# Side-chain swaps in a minibinder against a bacterial histidine phosphatase family protein

The surface that the binder covers on this bacterial histidine phosphatase family protein is built largely from loops, with hydrophobic side chains lying among acidic and basic ones. The binder is a helical miniprotein of 67 residues. All structures and effects on binding described here are computed predictions, not measurements.

Target sequence: MLIYLIRHGETLGNRNRIVQIPETPLSDRGLDQAARLGERLRAHPIRHILASDLARADMTARAVSHGLGLEVESEPLLQERNFGDLRGTPYDELEEDLFGPDFAPPGGEAWEEFHERVDRAWQRICALALGLDGHLAVVTHGLVLHSLFQRHLALPGEEAPSGEGGAPRSIGNTSLTLVEIVDAETPEPLGSAGSGSPGASARGALADLPMTGRVVLLGCTEHLDAMPQEGAGGITGI

Starting binder sequence: MSEEEKRKKELEELEKKYGLKLFRLMPKHGKEAALKELEEIEKDPEAKEIAARIKFQAQMQIDFFGY

Co-folded model of the target and the binder:
């Protein structure tokens, strides 16, 4: 059982250089990215799709669901950090460092509030994944993924999240990160191994144990390799 | 105030300084200009202890702004 962590496709907000609002849709390029991801995942044994209810994530998740014949479950805990009153602000009009350690957007989430919400999202993701006979797809946002890398995901070759640094590089639109759940104390995969073993007390303890996601594929965008490049002076740039 | 606490505050102010520098640079001059500046920041021996957090901030900016 794997968790498929997916960042939503490119949006019009990115192209227009404004802070996105909940309704900001995918760009035409973002729709193509999502369709290519959906095609890639058709043969994967995904049994459930959990997605942020913001338009850009929902639209990406629907491309994945279309090829799989699954419904999309909306999860507000997966929303991007709430920037409150700054939503809709042009990038060049931003006067404060939105990513500064002390920044709290008026009407939005301070970092601590955001990270605590993502911690709850992670608990829900793990609970769902451990109950599936197959894989879980999760469609979310860039800062949510960075919070997961910082607090819950261990990079290949590491046993624990870094606590600082976060993801080792930027996480691209529609990128695919594959994760398996391990017990942070005993780094063995946690699964539906209900064989009636003396581990019944261990099942009861899973709700209380910190769970780490071991990254087995990081930020893969191979489904995008055939896409025309924007900056290559290509014909699509016309 | 202990020397440890004074050092921690100095590092926090340095982190804010570099984070803001990258934040202002990236929308006007793009991702490549910001990454070049990050390389220079990572060479600053006073920034050694916070380099990972500054890099993380830069990656968040790149991803959030879609550069």
């Amino acid at each position: 059982m794997l968790i498929y962590l997916i960042r939503h496709g490119e949006t019009l907000g990115n192209r227009n250089r404004i802070v996105q609002i909940p309704e900001t849709p995918l760009s035409d390029r973002g729709l193509d990215q999502a369709a290519r991801l959906g095609e890639r995942l058709r043969a994967h044994p995904i049994r459930h799709i959990l997605a942020s209810d913001l338009a850009r994530a929902d639209m990406t998740a629907r491309a994945v669901s279309h090829g799989l014949g699954l419904e999309v479950e909306s999860e507000p805990l997966l929303q991007e950090r709430n920037f409150g009153d700054l939503r809709g602000t042009p990038y060049d009009e931003l006067e404060e460092d939105l990513f500064g350690p002390d920044f709290a957007p008026p009407g939005g989430e301070a970092w601590e509030e955001f990270h605590e919400r993502v911690d709850r999202a992670w608990q829900r993701i793990c609970a769902l994944a451990l109950g599936l006979d197959g894989h879980l797809a999760v469609v979310t946002h860039g800062l949510v993924l960075h919070s997961l890398f910082q607090r819950h995901l261990a990079l290949p070759g590491e046993e624990a999240p870094s606590g600082e640094g976060g993801a080792p590089r930027s996480i691209g639109n529609t990128s695919l990160t594959l994760v398996e759940i391990v017990d942070a104390e005993t780094p063995e995969p946690l699964g539906s191994a209900g064989s009636g073993s003396p581990g019944a007390s261990a099942r009861g303890a899973l709700a209380d144990l910190p769970m780490t996601g071991r990254v087995v594929l990081l930020g893969c965008t191979e489904h995008l390799d055939a896409m025309p490049q924007e900056g290559a002076g290509g014909i699509t740039g016309i | 105030m202990s020397e440890e606490e004074k050092r921690k505050k100095e590092l926090e102010e340095l982190e804010k300084k570099y984070g803001l520098k990258l934040f202002r640079l990236m929308p006007k001059h793009g991702k490549e200009a910001a990454l070049k500046e990050l390389e220079e920041i990572e060479k600053d021996p006073e920034a050694k202890e916070i380099a990972a957090r500054i890099k993380f901030q830069a990656q968040m900016q790149i991803d959030f702004f879609g550069y």

The binder's first helix follows the target from Leu94 to Asp102 and also reaches Arg17. Its third helix covers target Phe99, Trp111, Leu143 and His146, and meets Arg7 and the loop from Glu164 to Ile171. Each design makes one swap in the parent, meaning the best binder so far.

## Aspartate in place of Pro27

Binder Pro27, in the first helix, hydrogen bonds through its backbone to target Arg17. In the aspartate variant, the binder's predicted hold on the target is weaker, and proline stays.

Asp27 forms a salt bridge with target Arg17 but also lies against target Asp92, while binder Lys16 loses its salt bridge to target Asp102. Bringing like charges together may cost more than the new pairing returns.

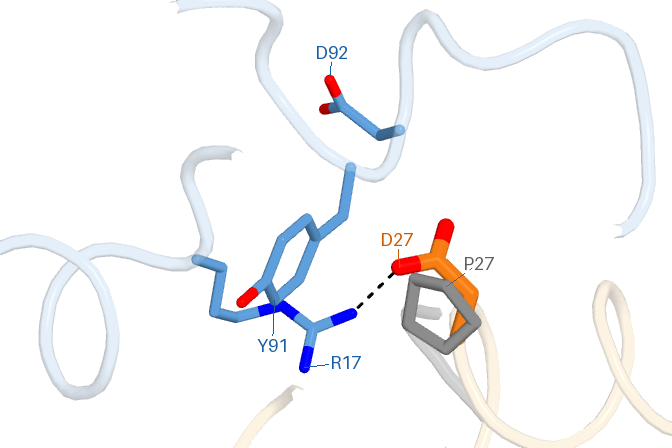
Aspartate (orange) in place of binder Pro27 (gray), with target Arg17, Tyr91 and Asp92 in blue. Dashes in these pictures mark polar contacts in a single prediction; a bond that most other predictions lack is treated as absent in the text.

## Phenylalanine in place of Pro27

This swap puts a large aromatic ring at the same position, beside target Arg17. With phenylalanine, the binder is expected to bind less tightly, so the parent stands.

Phe27 cannot be placed reliably in the computed structure. The ring may be too bulky for the site, but no dependable contacts support that explanation.

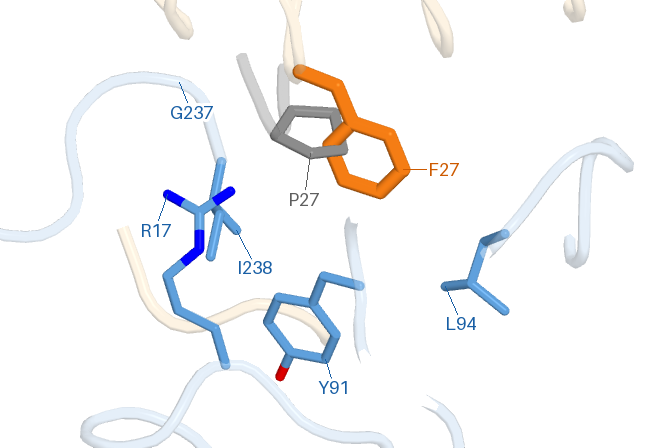
Phenylalanine in place of binder Pro27, with target Arg17, Tyr91 and Leu94.

## Threonine in place of Pro27

Threonine brings a small, uncharged polar side chain to the position whose backbone bonds to target Arg17. The predicted affinity of this variant comes out ahead of the parent's, and Thr27 is carried forward.

The backbone bond survives, and Thr27 rests against target Tyr91. Binder Lys28 gains a hydrogen bond to the backbone of target Asp92, and binder Tyr67 gains one to target Arg17. A compact, neutral residue free of proline's constraints probably lets this region settle better.

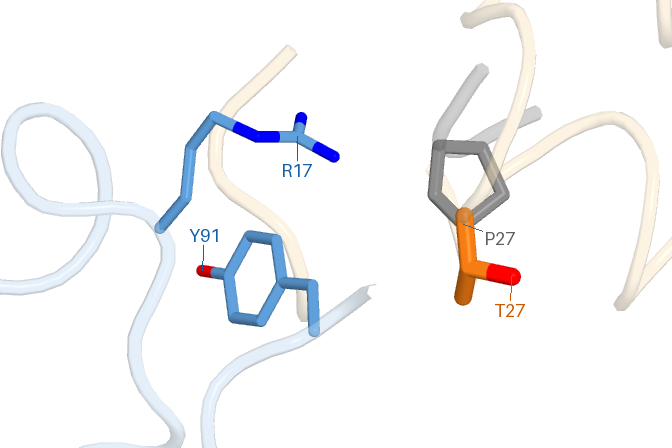
Threonine in place of binder Pro27, with target Arg17 and Tyr91.

## Tyrosine in place of Gln59

Binder Gln59, in the third helix, hydrogen bonds to the backbone of target Pro168 and touches target Arg169. The tyrosine variant is predicted to engage the target more strongly, and it becomes the parent.

Tyr59 gives up the hydrogen bond and lies against both residues. A broad ring on the proline and arginine side chains is plausibly worth more than a polar bond for which water competes.

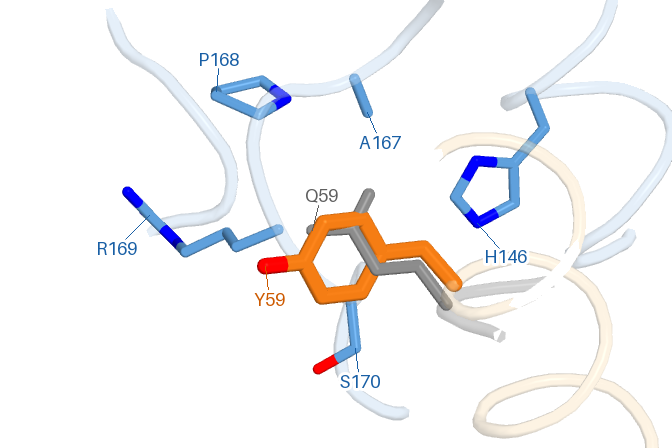
Tyrosine in place of binder Gln59, with target Pro168, Arg169 and Ser170.

## Tyrosine in place of Phe56

Binder Phe56, in the third helix, contacts target His146, Gln150, Gly165 and Gly166. As a result of the swap to tyrosine, computed affinity is neither appreciably gained nor lost, and phenylalanine stays.

Tyr56 leaves target His146 and Gln150 and lies along the loop from Glu164 to Pro168. The two arrangements appear to be of similar value.

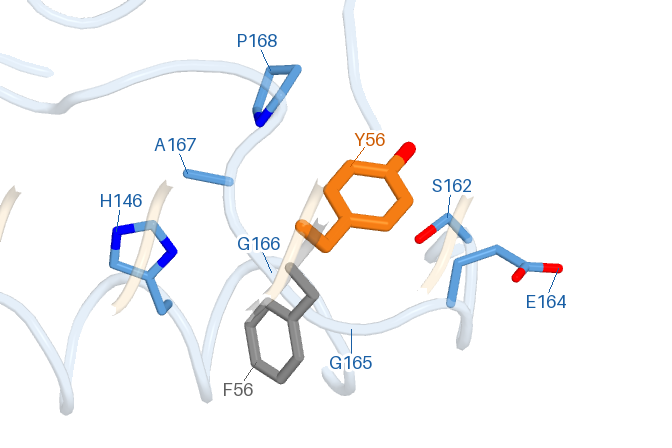
Tyrosine in place of binder Phe56, with target His146 and Glu164 through Pro168.

## Phenylalanine in place of Gln61

Binder Gln61, in the third helix, leans on target Phe99. The phenylalanine variant loses a great deal of predicted affinity and is dropped.

Phe61 still touches target Phe99, while the backbone of binder Leu20 loses its hydrogen bond to target Asp97. The rigid ring may disturb the fit against this loop, though the contacts do not explain so large a loss.

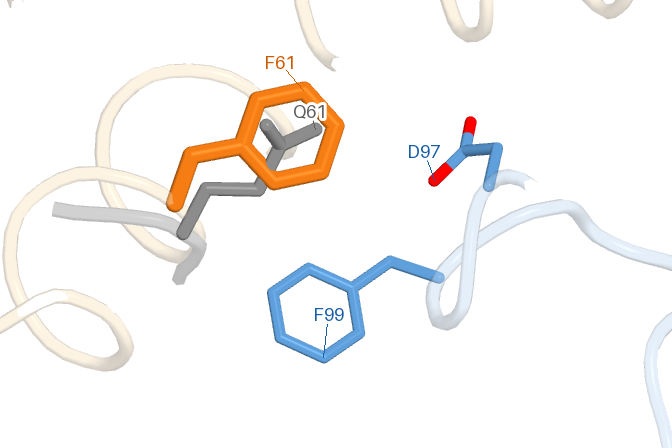
Phenylalanine in place of binder Gln61, with target Asp97 and Phe99.

## Tyrosine in place of Met60

Binder Met60 reaches from the third helix into a cluster of target Phe99, Trp111, Leu143 and His146. In the tyrosine variant, the modelled hold on the target is weaker, and methionine is retained.

Tyr60 has the same partners, which suggests a problem of shape or polarity. A flat ring bearing a hydroxyl may adapt less well than flexible methionine.

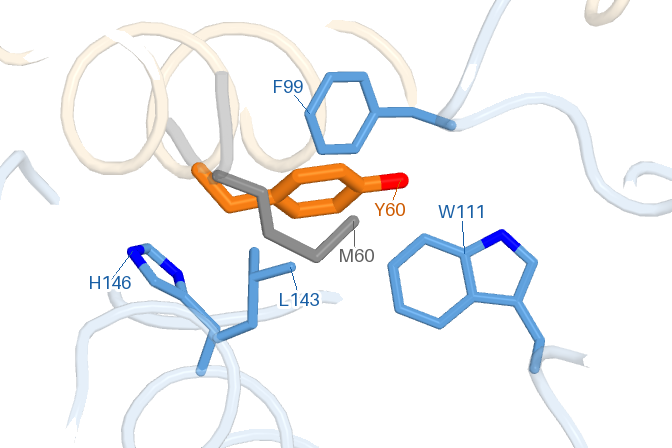
Tyrosine in place of binder Met60, with target Phe99, Trp111, Leu143 and His146.

## Leucine in place of Met60

Leucine offers a branched hydrophobic side chain to the cluster that binder Met60 occupies. With this swap, the binder is expected to bind less tightly, and the parent is unchanged.

Leu60 also reaches the same target residues. Hydrophobicity alone seems insufficient, and methionine's unbranched chain may fill the space more closely.

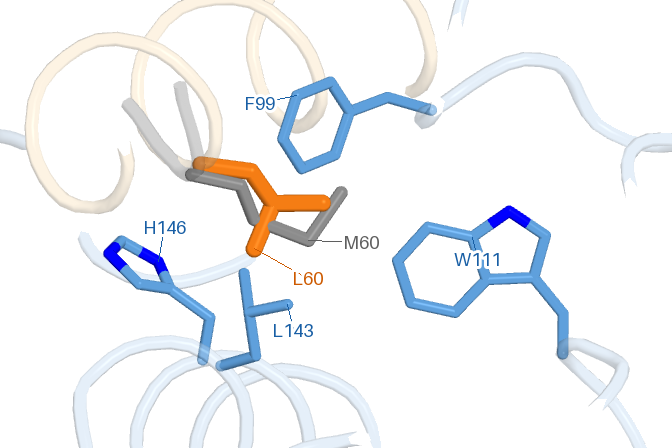
Leucine in place of binder Met60, with target Phe99, Trp111, Leu143 and His146.

## Aspartate in place of Thr27

Aspartate now replaces binder Thr27, whose backbone bonds to target Arg17. Set against the parent, the variant's predicted affinity comes out behind, and threonine stays.

The salt bridge to target Arg17 forms again, but binder Phe23 loses touch with target Asp97 and Leu98, and binder Leu20 loses its backbone hydrogen bond. Both aspartate designs shed contacts along the first helix, suggesting that a negative charge here unsettles it.

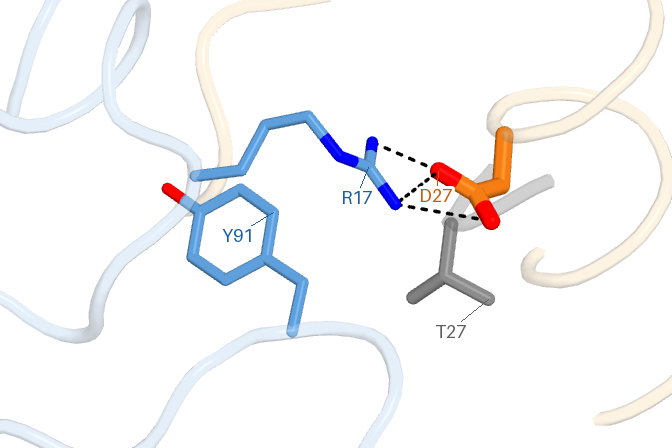
Aspartate in place of binder Thr27, with target Arg17 and Tyr91.

## Lysine in place of Gln57

Binder Gln57, in the third helix, only grazes target Asp97 and Phe99. The lysine variant is predicted to engage the target more strongly than the parent does, and Lys57 is carried forward.

Lys57 itself merely brushes target Phe99, Gly100 and Pro101. Elsewhere, binder Lys28 gains a salt bridge with target Glu95 and binder Phe64 meets target Leu143, while some other contacts lapse. Direct contacts explain little, but a positive charge may complement the acidic target stretch from Glu95 to Asp102.

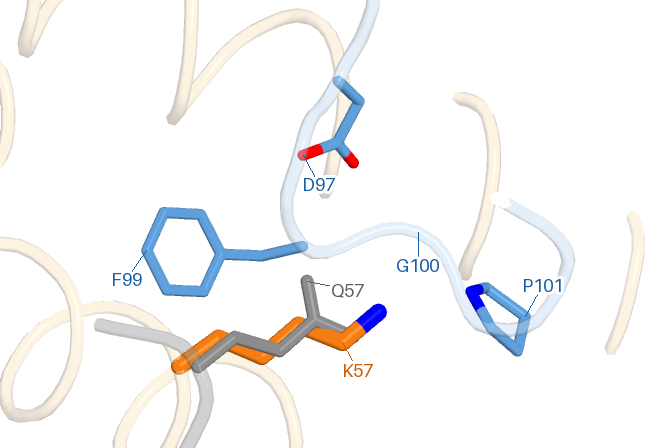
Lysine in place of binder Gln57, with target Asp97, Phe99, Gly100 and Pro101.

## Tyrosine in place of Phe56, revisited

In the present parent, binder Phe56 lies over target Gly165, Gly166 and Ala167. The swap to tyrosine brings no clear gain or loss of computed affinity and is not adopted.

Tyr56 covers the same residues. The ring probably supplies the useful contact, with the hydroxyl adding little.

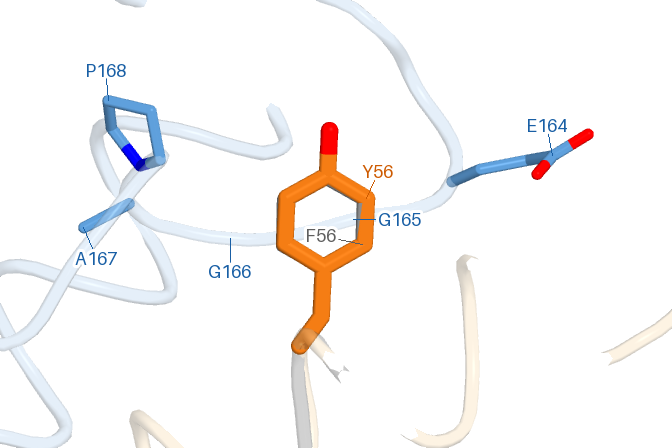
Tyrosine in place of binder Phe56, with target Glu164 through Pro168.

## Glutamine in place of Phe23

Binder Phe23, in the first helix, spreads across target Leu94 and Glu96 through Phe99. The glutamine variant loses predicted affinity, and phenylalanine stays.

Gln23 hydrogen bonds to the backbones of target Glu96 and Leu98 and touches Asp97, but no longer meets Leu94 or Phe99. Binder Lys28 also loses its links to target Asp92 and Glu95. The new polar bonds apparently cannot replace the ring's hydrophobic coverage.

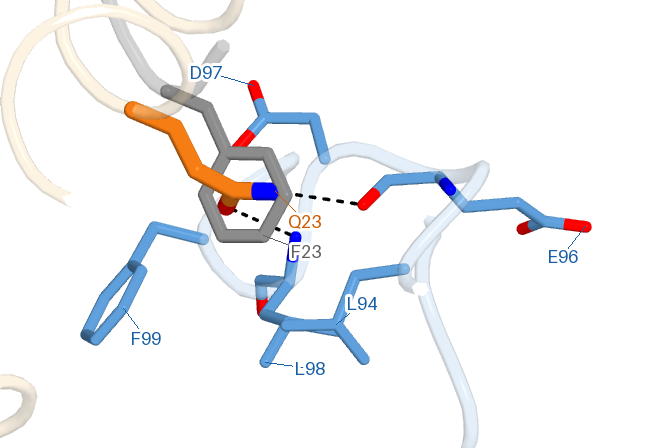
Glutamine in place of binder Phe23, with target Leu94 and Glu96 through Phe99.

## Leucine in place of Met60, revisited

Binder Met60 still sits among target Phe99, Trp111, Leu143 and His146, now in a parent carrying Lys57. In the leucine variant, the predicted hold on the target is far weaker, and the swap is discarded.

This time Leu60 misses target Trp111, and binder Lys28 loses its salt bridge. The shorter reach may compound an imperfect fit, and the larger penalty suggests that a swap's cost depends on its parent.

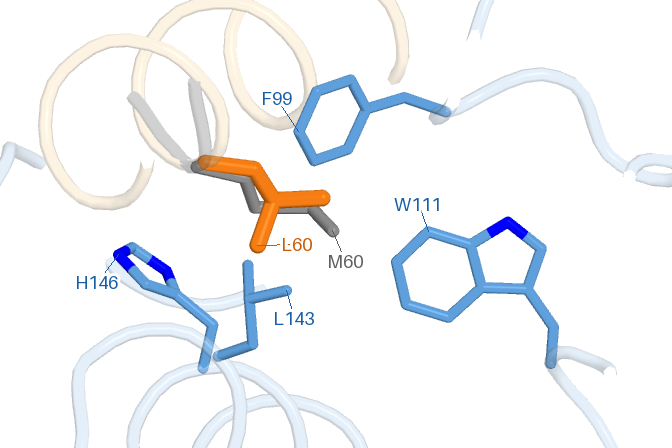
Leucine in place of binder Met60, with target Phe99, Trp111, Leu143 and His146.

## Tyrosine in place of Met26

Binder Met26, in the first helix, has no consistent contact with the target. With tyrosine there, the binder is expected to bind less tightly, so methionine stays.

Tyr26 makes only glancing contact with target Arg17, and the salt bridge from binder Lys28 to target Glu95 disappears. The effect may be indirect, as the contacts give no clear cause.

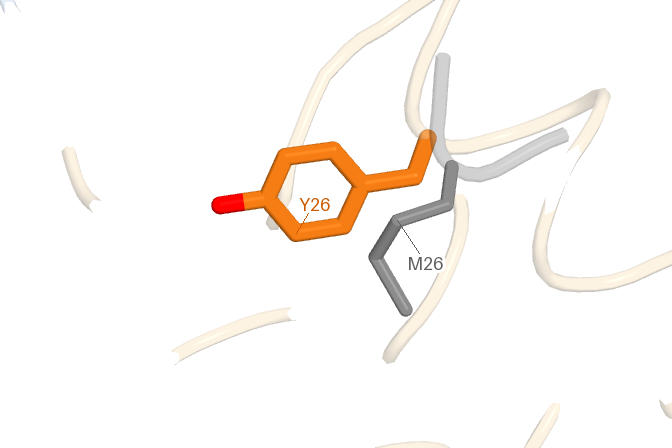
Tyrosine in place of binder Met26, with no target residue near enough to be drawn.

## Alanine in place of Phe65

Binder Phe65, late in the third helix, rests on target Tyr91 and Leu94, and its backbone hydrogen bonds to target Asn14 and Tyr91. The alanine variant's computed affinity comes out far behind the parent's, and the ring is kept.

Ala65 retains only a contact with target Tyr91, without the backbone bonds. Binder Phe23 also loses target Glu96, Asp97 and Leu98, so the ring at position 65 probably helps seat both helices.

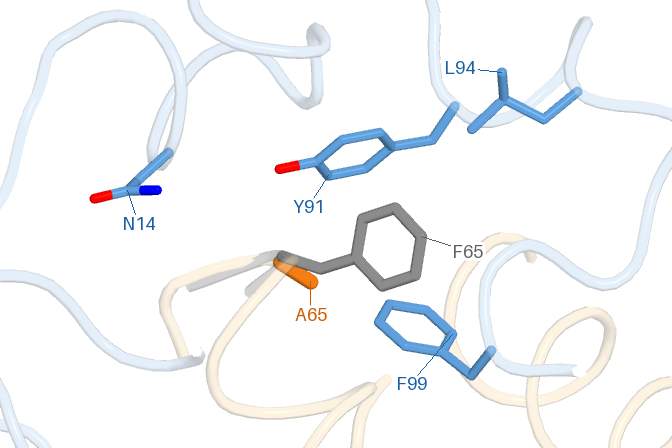
Alanine in place of binder Phe65, with target Asn14, Tyr91, Leu94 and Phe99.

## Threonine in place of Met60

This swap puts a short polar side chain where binder Met60 meets target Phe99, Trp111, Leu143 and His146. The variant is predicted to engage the target less strongly than the parent and is set aside.

Thr60 hydrogen bonds to target His146 and still touches Phe99, but not Trp111 or Leu143. As with tyrosine and leucine, the result suggests that the site prefers a long, flexible, nonpolar chain.

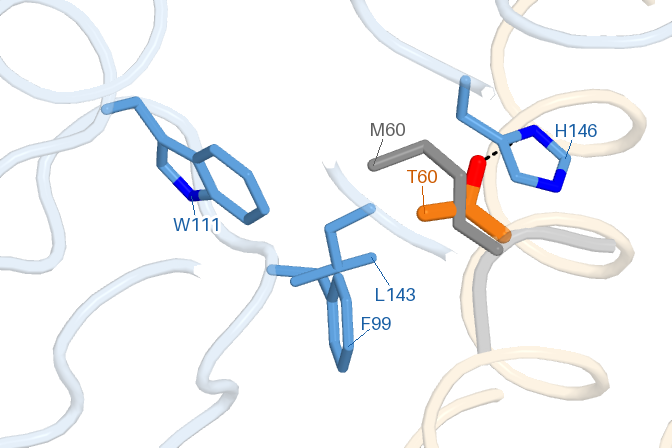
Threonine in place of binder Met60, with target Phe99, Trp111, Leu143 and His146.

## Tyrosine in place of Asp63

Binder Asp63, in the third helix, forms a salt bridge with target Arg7 and hydrogen bonds to target His146, Ser170 and the backbone of Ile171. As a result of the swap to tyrosine, much predicted affinity is lost, and aspartate stays.

Tyr63 keeps a backbone bond to target Arg7 and bonds to the backbones of target Arg169 and Ile171. The salt bridge and the hydrogen bonds to target His146 and Ser170 vanish. This polar site seems to need a compact carboxylate.

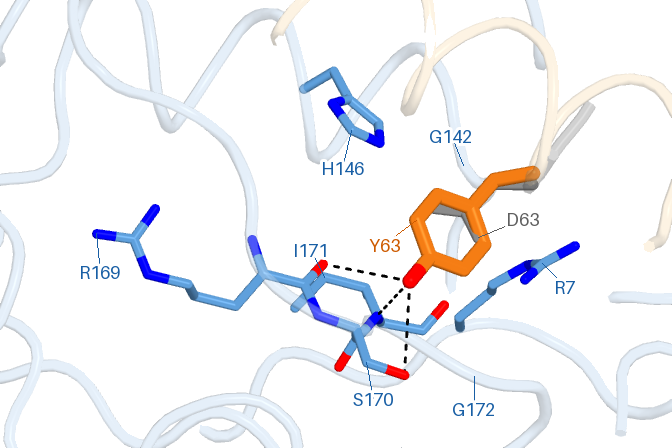
Tyrosine in place of binder Asp63, with target Arg7, His146, Arg169, Ser170 and Ile171.

## Threonine in place of Lys31

Binder Lys31, in the second helix, makes no lasting contact with the target. The threonine variant loses predicted affinity, and lysine is retained.

Thr31 just skims target Ile235. Among several shifts elsewhere, binder Lys28 loses its salt bridge and binder Tyr67 its hydrogen bond to target Arg17. Lost positive charge or threonine's poorer fit to a helix could contribute, but the contacts leave the cause open.

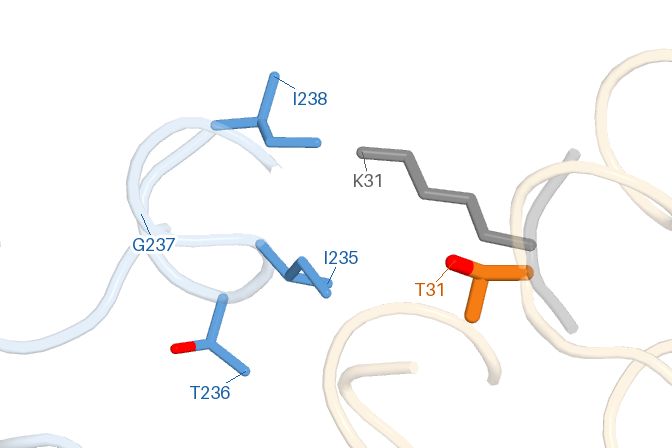
Threonine in place of binder Lys31, with target Ile235 through Ile238.

## Threonine, lysine and tyrosine in place of Pro27, Gln57 and Gln59

The best design carries Thr27, Lys57 and Tyr59. It is predicted to bind far more tightly than the starting binder, and its interface is modelled with confidence.

Final binder sequence: MSEEEKRKKELEELEKKYGLKLFRLMTKHGKEAALKELEEIEKDPEAKEIAARIKFKAYMQIDFFGY

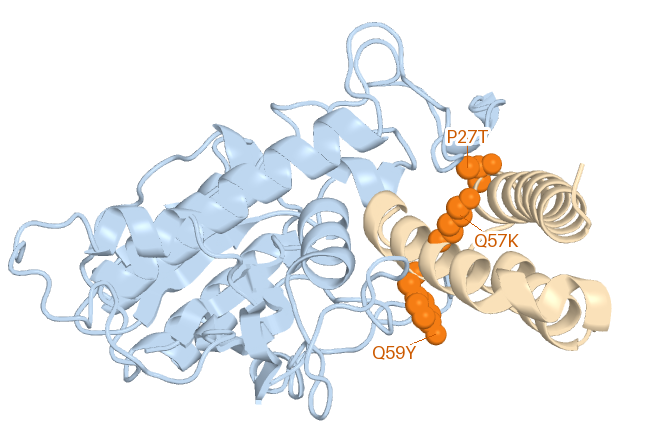
The whole final complex, with the target in pale blue, the binder in pale orange and binder Thr27, Lys57 and Tyr59 as orange spheres.

The predictions favor a third helix with a carboxylate at binder position 63 for target Arg7 and His146, methionine at 60 for the cluster around target Trp111, and phenylalanine at 65 against target Tyr91 and Leu94. Aromatic rings at binder positions 56 and 59 suit the target loop from Gly165 to Arg169, with phenylalanine and tyrosine about equal at 56. In the first helix, the predictions favor phenylalanine at 23 and small, neutral threonine at 27. Lysine at binder position 57 also helps, possibly through its charge.

The changes to avoid, on these predictions, are aspartate or a bulky ring at binder position 27, phenylalanine at 61, tyrosine at 63, branched or aromatic residues at 60, and loss of the ring at 23 or 65. Even peripheral binder Met26 and Lys31 fare better than the replacements tried. An added salt bridge or hydrogen bond is not enough to raise predicted affinity when it costs the binder its fit along the target's loops and hydrophobic side chains.